The target is the PTB domain engulfment adapter from Pentapetalae.

Target sequence: MAMVSLLTKSAITKGRDEVYVMAVPLRATKGPAQLLMSTAYSLNLWDLHHFMVLVKPSSPPPPSQALVFDFQPKDPENIYVALDVIAGRSVPGVLLVRKLRELPRSKCWYVGSPNVDAIDVACEFNKSWKTDLRVGHHDCRDYTNGLIEYLTGQKDVLECLRRSNGGLG

Starting minibinder: MVRVYTFYDEDKDAIEKLIEEDGSYVLQRMERNEDGGYDDTYYMFMSEEDAKELLRTKKIYNYEVYN

All structures and outcomes here come from computation rather than measurement.

## Step 1

Problem: What does D40L/Y43M/S47G do, changing the binder's fourth strand and the following loop?

Solution: It is predicted to weaken binding. Neither the start nor the variant has a reliable position on the target, so contacts cannot explain why.

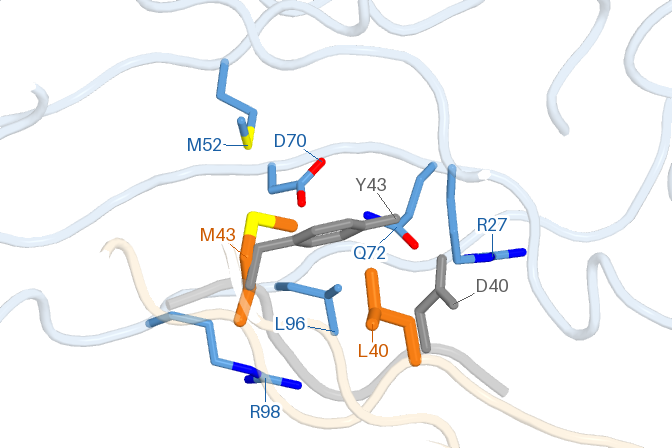
Y43M and D40L (old side chains gray, new orange) near target M52, L96 and R98 (blue), with the old binder overlaid on the new pose. The close-ups each come from a single predicted structure, whose polar contacts are dashed; the description keeps to bonds found in a majority of the models.

## Step 2

Problem: Suppose the third replacement removes a charge from the binder's helix instead. How does D40L/Y43M/D50V fare?

Solution: It is a poorer predicted binder than the start, again with no dependable placement to interpret.

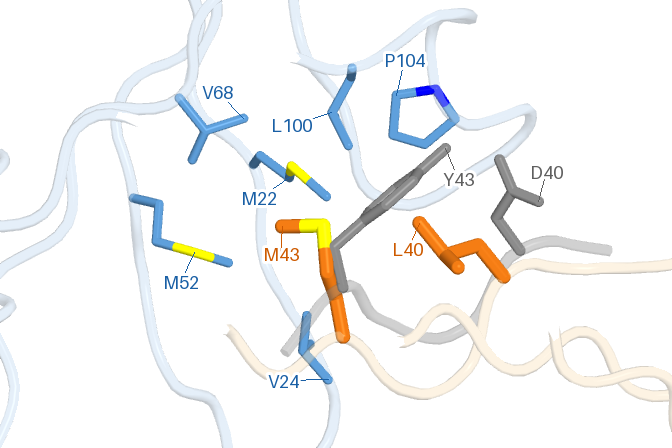
Overlay of Y43M and D40L near target M22, V24 and M52.

## Step 3

Problem: What follows from D40Y/M44Q/Y66H, in binder strands 4 and 5?

Solution: The set is computed to be unfavorable. Where the new side chains would meet the target remains uncertain.

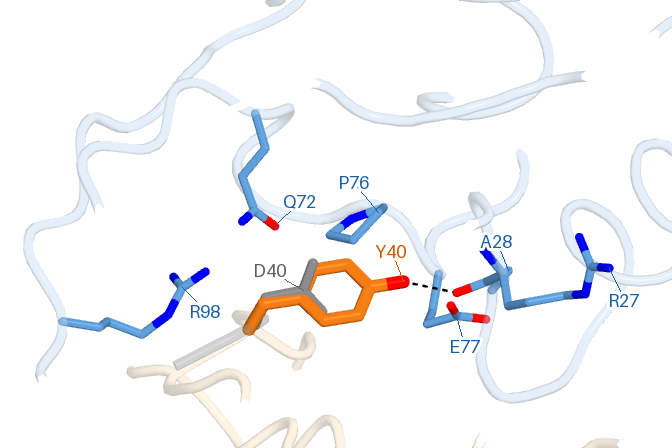
Overlay of D40Y near target R27, Q72 and R98.

## Step 4

Problem: T41E/Y43M/E49A adds an acid to strand 4 and removes one from the helix. Which way does the prediction move?

Solution: The change is predicted to be deleterious, with no trustworthy binding geometry to supply a reason.

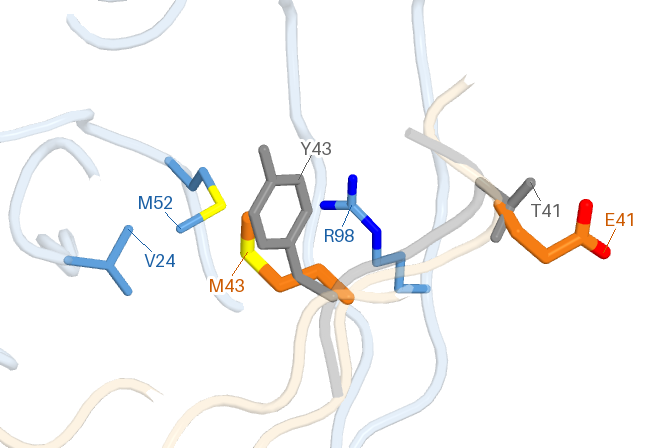
Overlay of Y43M and T41E near target V24, M52 and R98.

## Step 5

Problem: What about I19E/D39L/D50N, spread over strand 2, strand 4 and the helix?

Solution: It is predicted to weaken binding, and its contacts are too uncertain to read. The start remains the current lead.

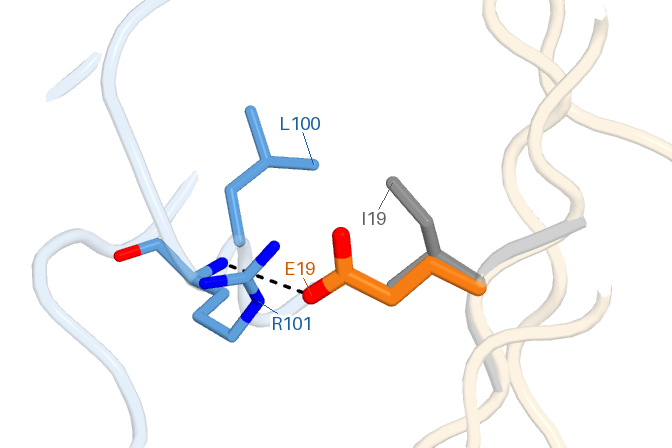
Overlay of I19E near target L100 and R101.

## Step 6

Problem: How does Q28K/Y43M/D50V compare, with replacements in strand 3, strand 4 and the helix?

Solution: It is a far better predicted binder and becomes the current lead. A well-defined interface appears, pairing binder strand 4 with a target strand. Binder M43 forms a backbone hydrogen bond with target V97 and rests against target L6 and V97. Binder V50 lies against target K74, while binder K28 only grazes target S5.

Methionine and valine plausibly suit these nonpolar neighbors, including the hydrocarbon stem of lysine. Yet both also appear in step 2, so the credit belongs to the combination.

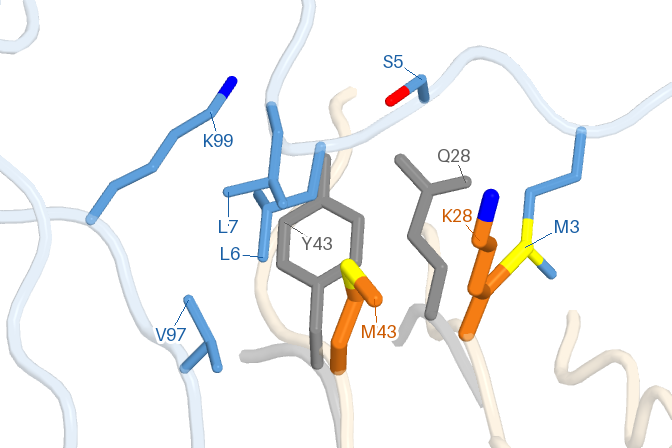
Y43M and Q28K with target S5, L6 and V97.

## Step 7

Problem: What happens with K17Y/M30V/F45P, one replacement each in strands 2, 3 and 4?

Solution: Binding is predicted to weaken greatly, and the binder loses its defined placement. In the lead, binder K17 and M30 make no lasting target contact, but F45 hydrogen-bonds backbone to backbone with target L95 and nestles among target L95, V97, C123, N126 and K127. Proline lacks both an aromatic ring and a backbone NH, making it the likeliest cause.

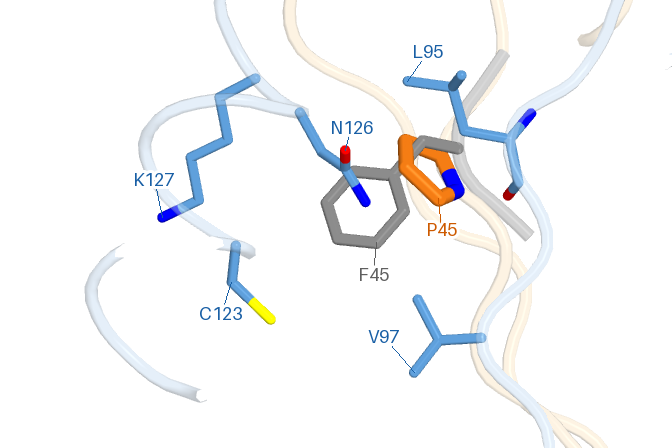
F45P superimposed on the earlier pose, with target L95, V97 and N126.

## Step 8

Problem: I15V/K28R/M44A shortens two strand side chains and exchanges one base for another. What is the result?

Solution: It is computed to be strongly unfavorable. Binder M44 lies against target V94 and L96, whereas alanine only skims target L95 and L96. Binder R28 gains contact with target L6, and position 15 stays outside the interface. Lost hydrophobic packing at 44 probably outweighs the new contact.

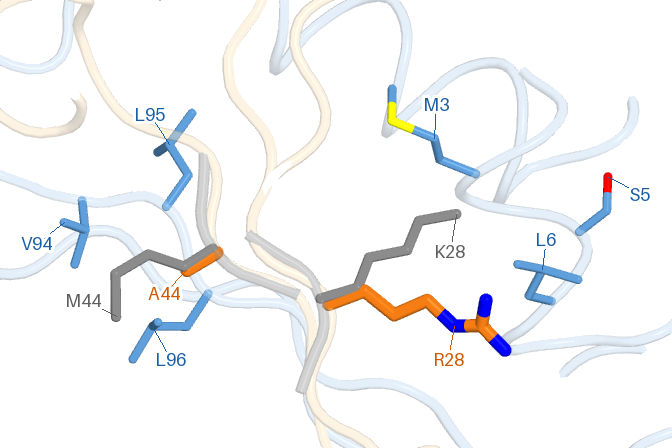
M44A and K28R with target L6, V94 and L96.

## Step 9

Problem: How does M30H/Y42E/F45L fare, altering strand 3 and two aromatic residues of strand 4?

Solution: It is a much poorer predicted binder, with no reliable docking. Binder Y42 normally leans on target L96 and R98. Glutamate might complement the arginine but would cover the leucine poorly, and leucine at binder position 45 may not fill the space the ring occupies. Either loss could matter.

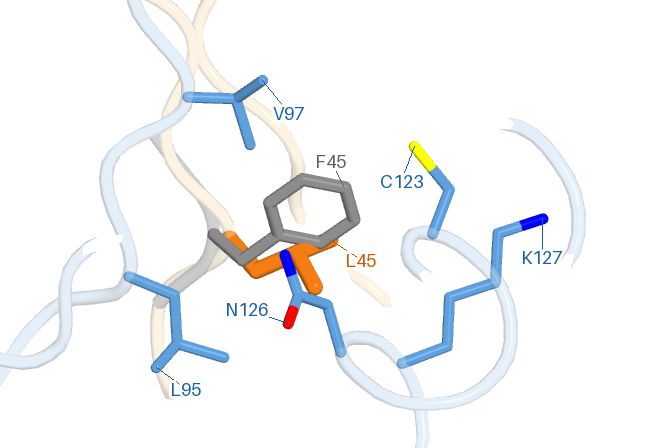
F45L superimposed on the earlier pose, with target L95, V97 and C123.

## Step 10

Problem: What comes of D39E/D40L/T41E, three consecutive replacements in strand 4?

Solution: They are predicted to strengthen binding, and this design becomes the current lead. Previously, binder D39 has no persistent contact and T41 only brushes the target. Now E39 and E41 both form salt bridges with target K99. Binder position 40 trades contact with target L6 for a backbone hydrogen bond to the same lysine.

Glutamate's charge and reach likely suit this site, although no replacement is tested alone. D40L also appears in steps 1 and 2, a reminder that a set's outcome is no verdict on each member.

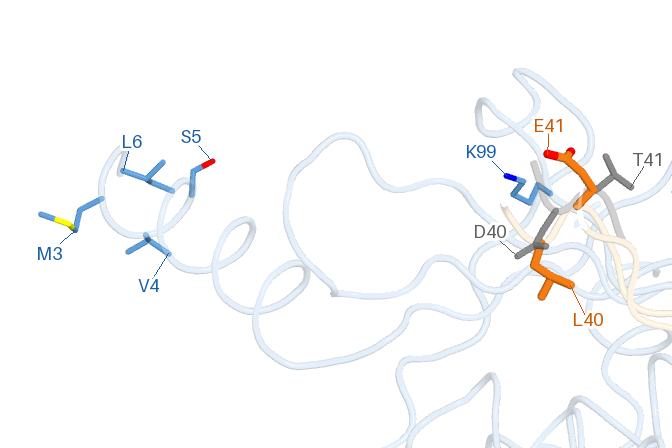
T41E and D40L with target L6 and K99.

## Step 11

Problem: E41R/F45L/V50S reverses a charge, removes a ring and makes a helix position polar. What should we expect?

Solution: The set is predicted to be highly deleterious, leaving the placement unresolved. Arginine would put a positive charge where binder E41 pairs with target K99. The other replacements may reduce packing around target L95 and K74, so all three are suspects.

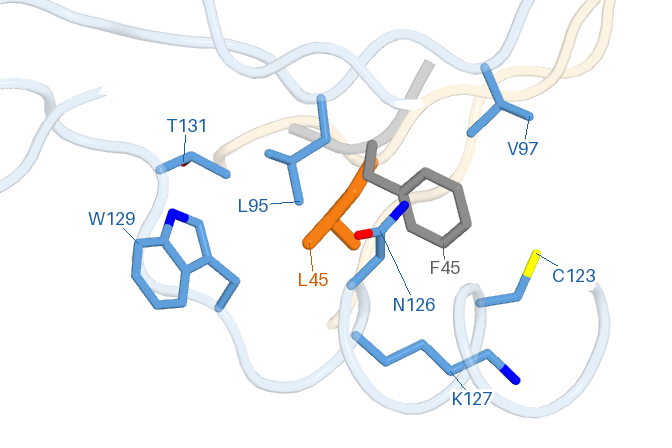
F45L superimposed on the earlier pose, with target L95, K127 and W129.

## Step 12

Problem: All the new side chains in Y42F/M43A/F45M are nonpolar. How does strand 4 respond?

Solution: The result is computed to be very unfavorable, and no clear binding mode remains. Alanine would offer target V97 less surface than binder M43 does, and flexible methionine lacks the flat face of binder F45. Hydrophobicity alone seems insufficient.

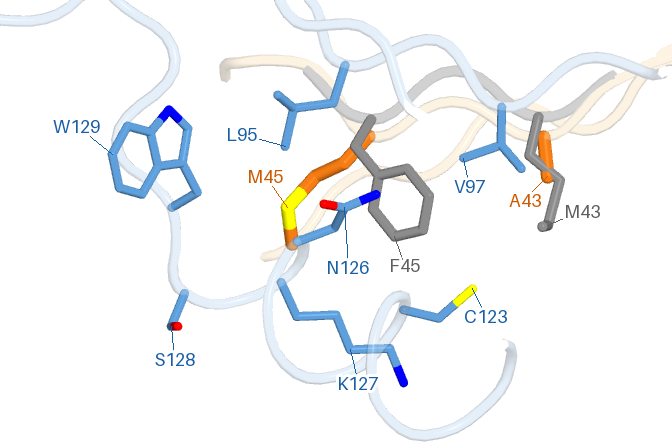
F45M and M43A superimposed on the earlier pose, with target L95, V97 and C123.

## Step 13

Problem: E39D/E41D/F45Y shortens two acids and adds a hydroxyl to the ring. What does that do?

Solution: It is predicted to be roughly neutral, and the current lead stays. Binder Y45 keeps phenylalanine's backbone bond and packing partners, suggesting that either ring fits. Both aspartates lose the salt bridges and scarcely reach target K99. Those bridges may be dispensable, or tyrosine may compensate for them.

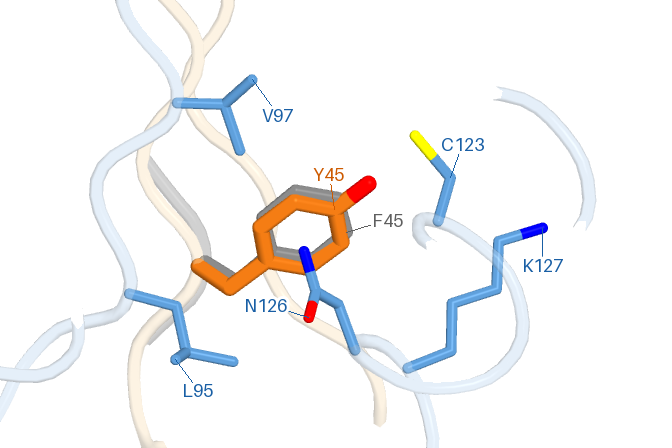
F45Y with target L95, V97, C123, N126 and K127.

## Step 14

Problem: Where does L40D/F45V/M46Y take us, changing strand 4 and the next loop?

Solution: It is predicted to weaken binding sharply, and the new contacts cannot be assigned. In the lead, binder L40 bonds through its backbone to target K99, and binder M46 lightly touches target V94 and T131. Valine suits strands but is probably too short to replace binder F45, though the other replacements may contribute.

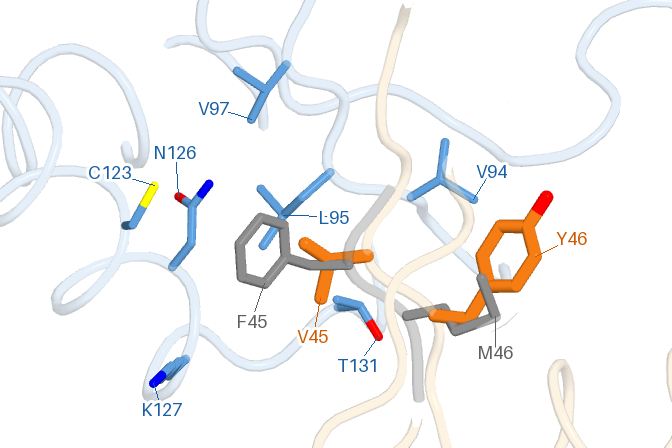
F45V and M46Y with target V94, L95 and T131.

## Step 15

Problem: What is the effect of E39D/F45S/S47K, in the same strand and loop?

Solution: This is a far poorer predicted binder, without a settled position. Small, polar serine cannot reproduce the packing of binder F45, and lysine may disturb the backbone hydrogen bond between binder S47 and target T131. E39D, tolerated in step 13, is a less likely cause.

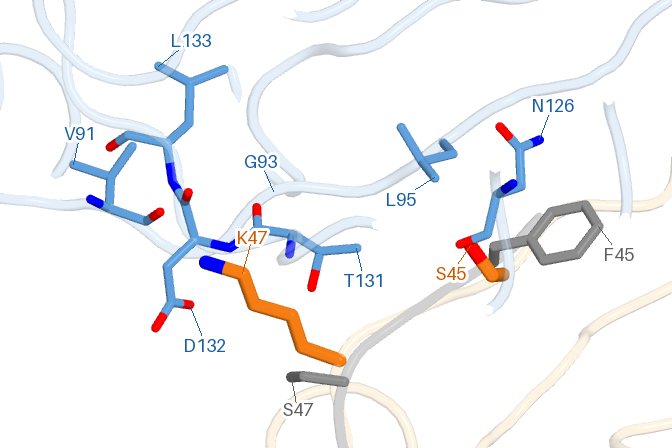
F45S and S47K superimposed on the earlier pose, with target L95, N126 and T131.

## Step 16

Problem: Y42L/F45L/V50Q puts two leucines in strand 4 and an amide in the helix. How does it compare?

Solution: It is computed to be strongly unfavorable, with no credible docked arrangement. The binder gives up the rings that lie along target L95 through R98, plus the valine beside target K74. Every design containing F45L fares much worse, which implicates that replacement without isolating it.

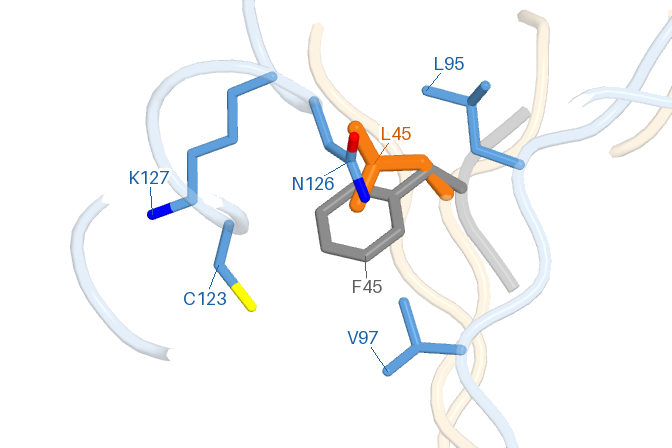
F45L superimposed on the earlier pose, with target V97, N126 and K127.

## Step 17

Problem: What happens when E41T/M43Y/F45Y restores two starting residues and places tyrosine at 45?

Solution: The change is predicted to be severely deleterious, and the interface becomes uncertain. Since F45Y is tolerated in step 13, suspicion falls on the reversions. Threonine cannot form a salt bridge with target K99, but step 13 loses that bridge too. A poorer fit of tyrosine than methionine against target V97 is therefore a reasonable inference.

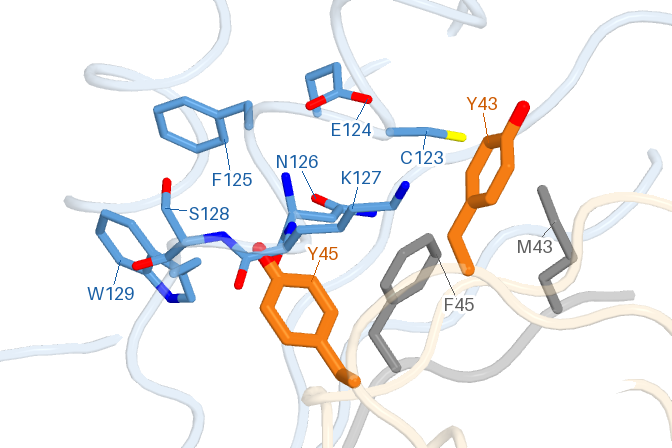
F45Y and M43Y superimposed on the earlier pose, with target C123, N126 and K127.

## Step 18

Problem: How does M44L/M46L/V50N fare, across strand 4, the loop and the helix?

Solution: It is predicted to weaken binding greatly. Binder L44 keeps contact with target V94 and adds L96, while binder L46 loses a faint touch on target T131. Binder N50 still lies against target K74 and gains a hydrogen bond to it. These contacts do not explain so large a decline.

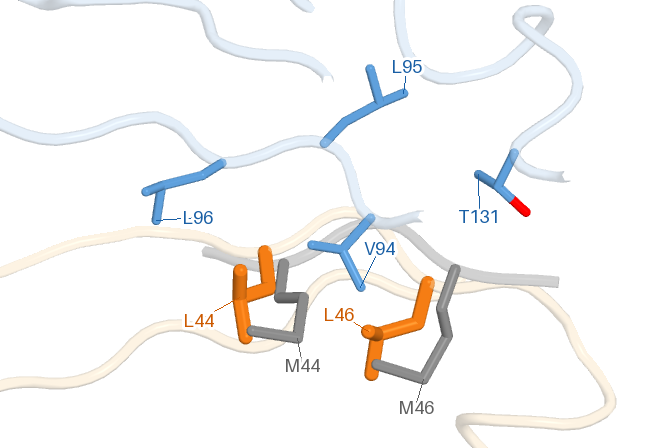
M44L and M46L with target V94, L96 and T131.

## What the predictions favor

The best design combines steps 6 and 10, carrying Q28K/D39E/D40L/T41E/Y43M/D50V, and is a far better predicted binder than the start.

Final sequence: MVRVYTFYDEDKDAIEKLIEEDGSYVLKRMERNEDGGYELEYMMFMSEEVAKELLRTKKIYNYEVYN

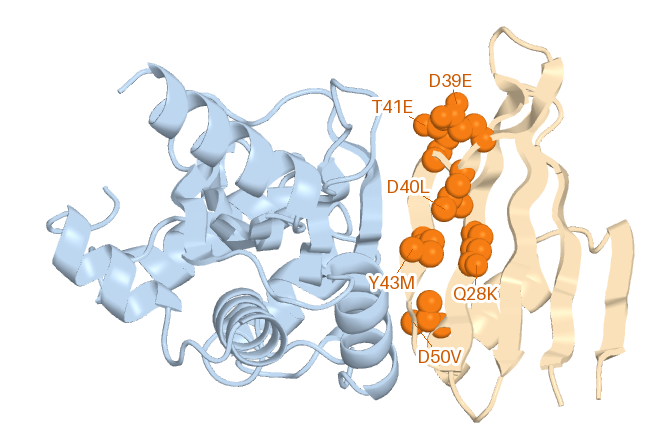
The final complex, with the target pale blue, the binder pale orange and side chains that differ from the start as orange spheres.

The predictions favor a binder strand that pairs with the target's, through backbone hydrogen bonds from binder positions 43 and 45 to target V97 and L95. Because replacements come in groups, individual preferences remain inferences.

Binder position 45 appears to need phenylalanine or tyrosine, spanning the target's strand and its helix at C123, N126 and K127. Beside it, the favored residues are tyrosine at 42 against target L96 and R98, methionine at 43 against target V97, and methionine at 44 against target V94. At one end, binder E39, E41 and the backbone of L40 engage target K99, although aspartates at 39 and 41 are tolerated alongside Y45. At the other, binder S47 bonds to target T131 and binder V50 rests on target K74.

The predictions argue against nonaromatic residues at binder position 45, alanine at 43 or 44, and a return to tyrosine at 43. A positive charge facing target K99 is probably also best avoided.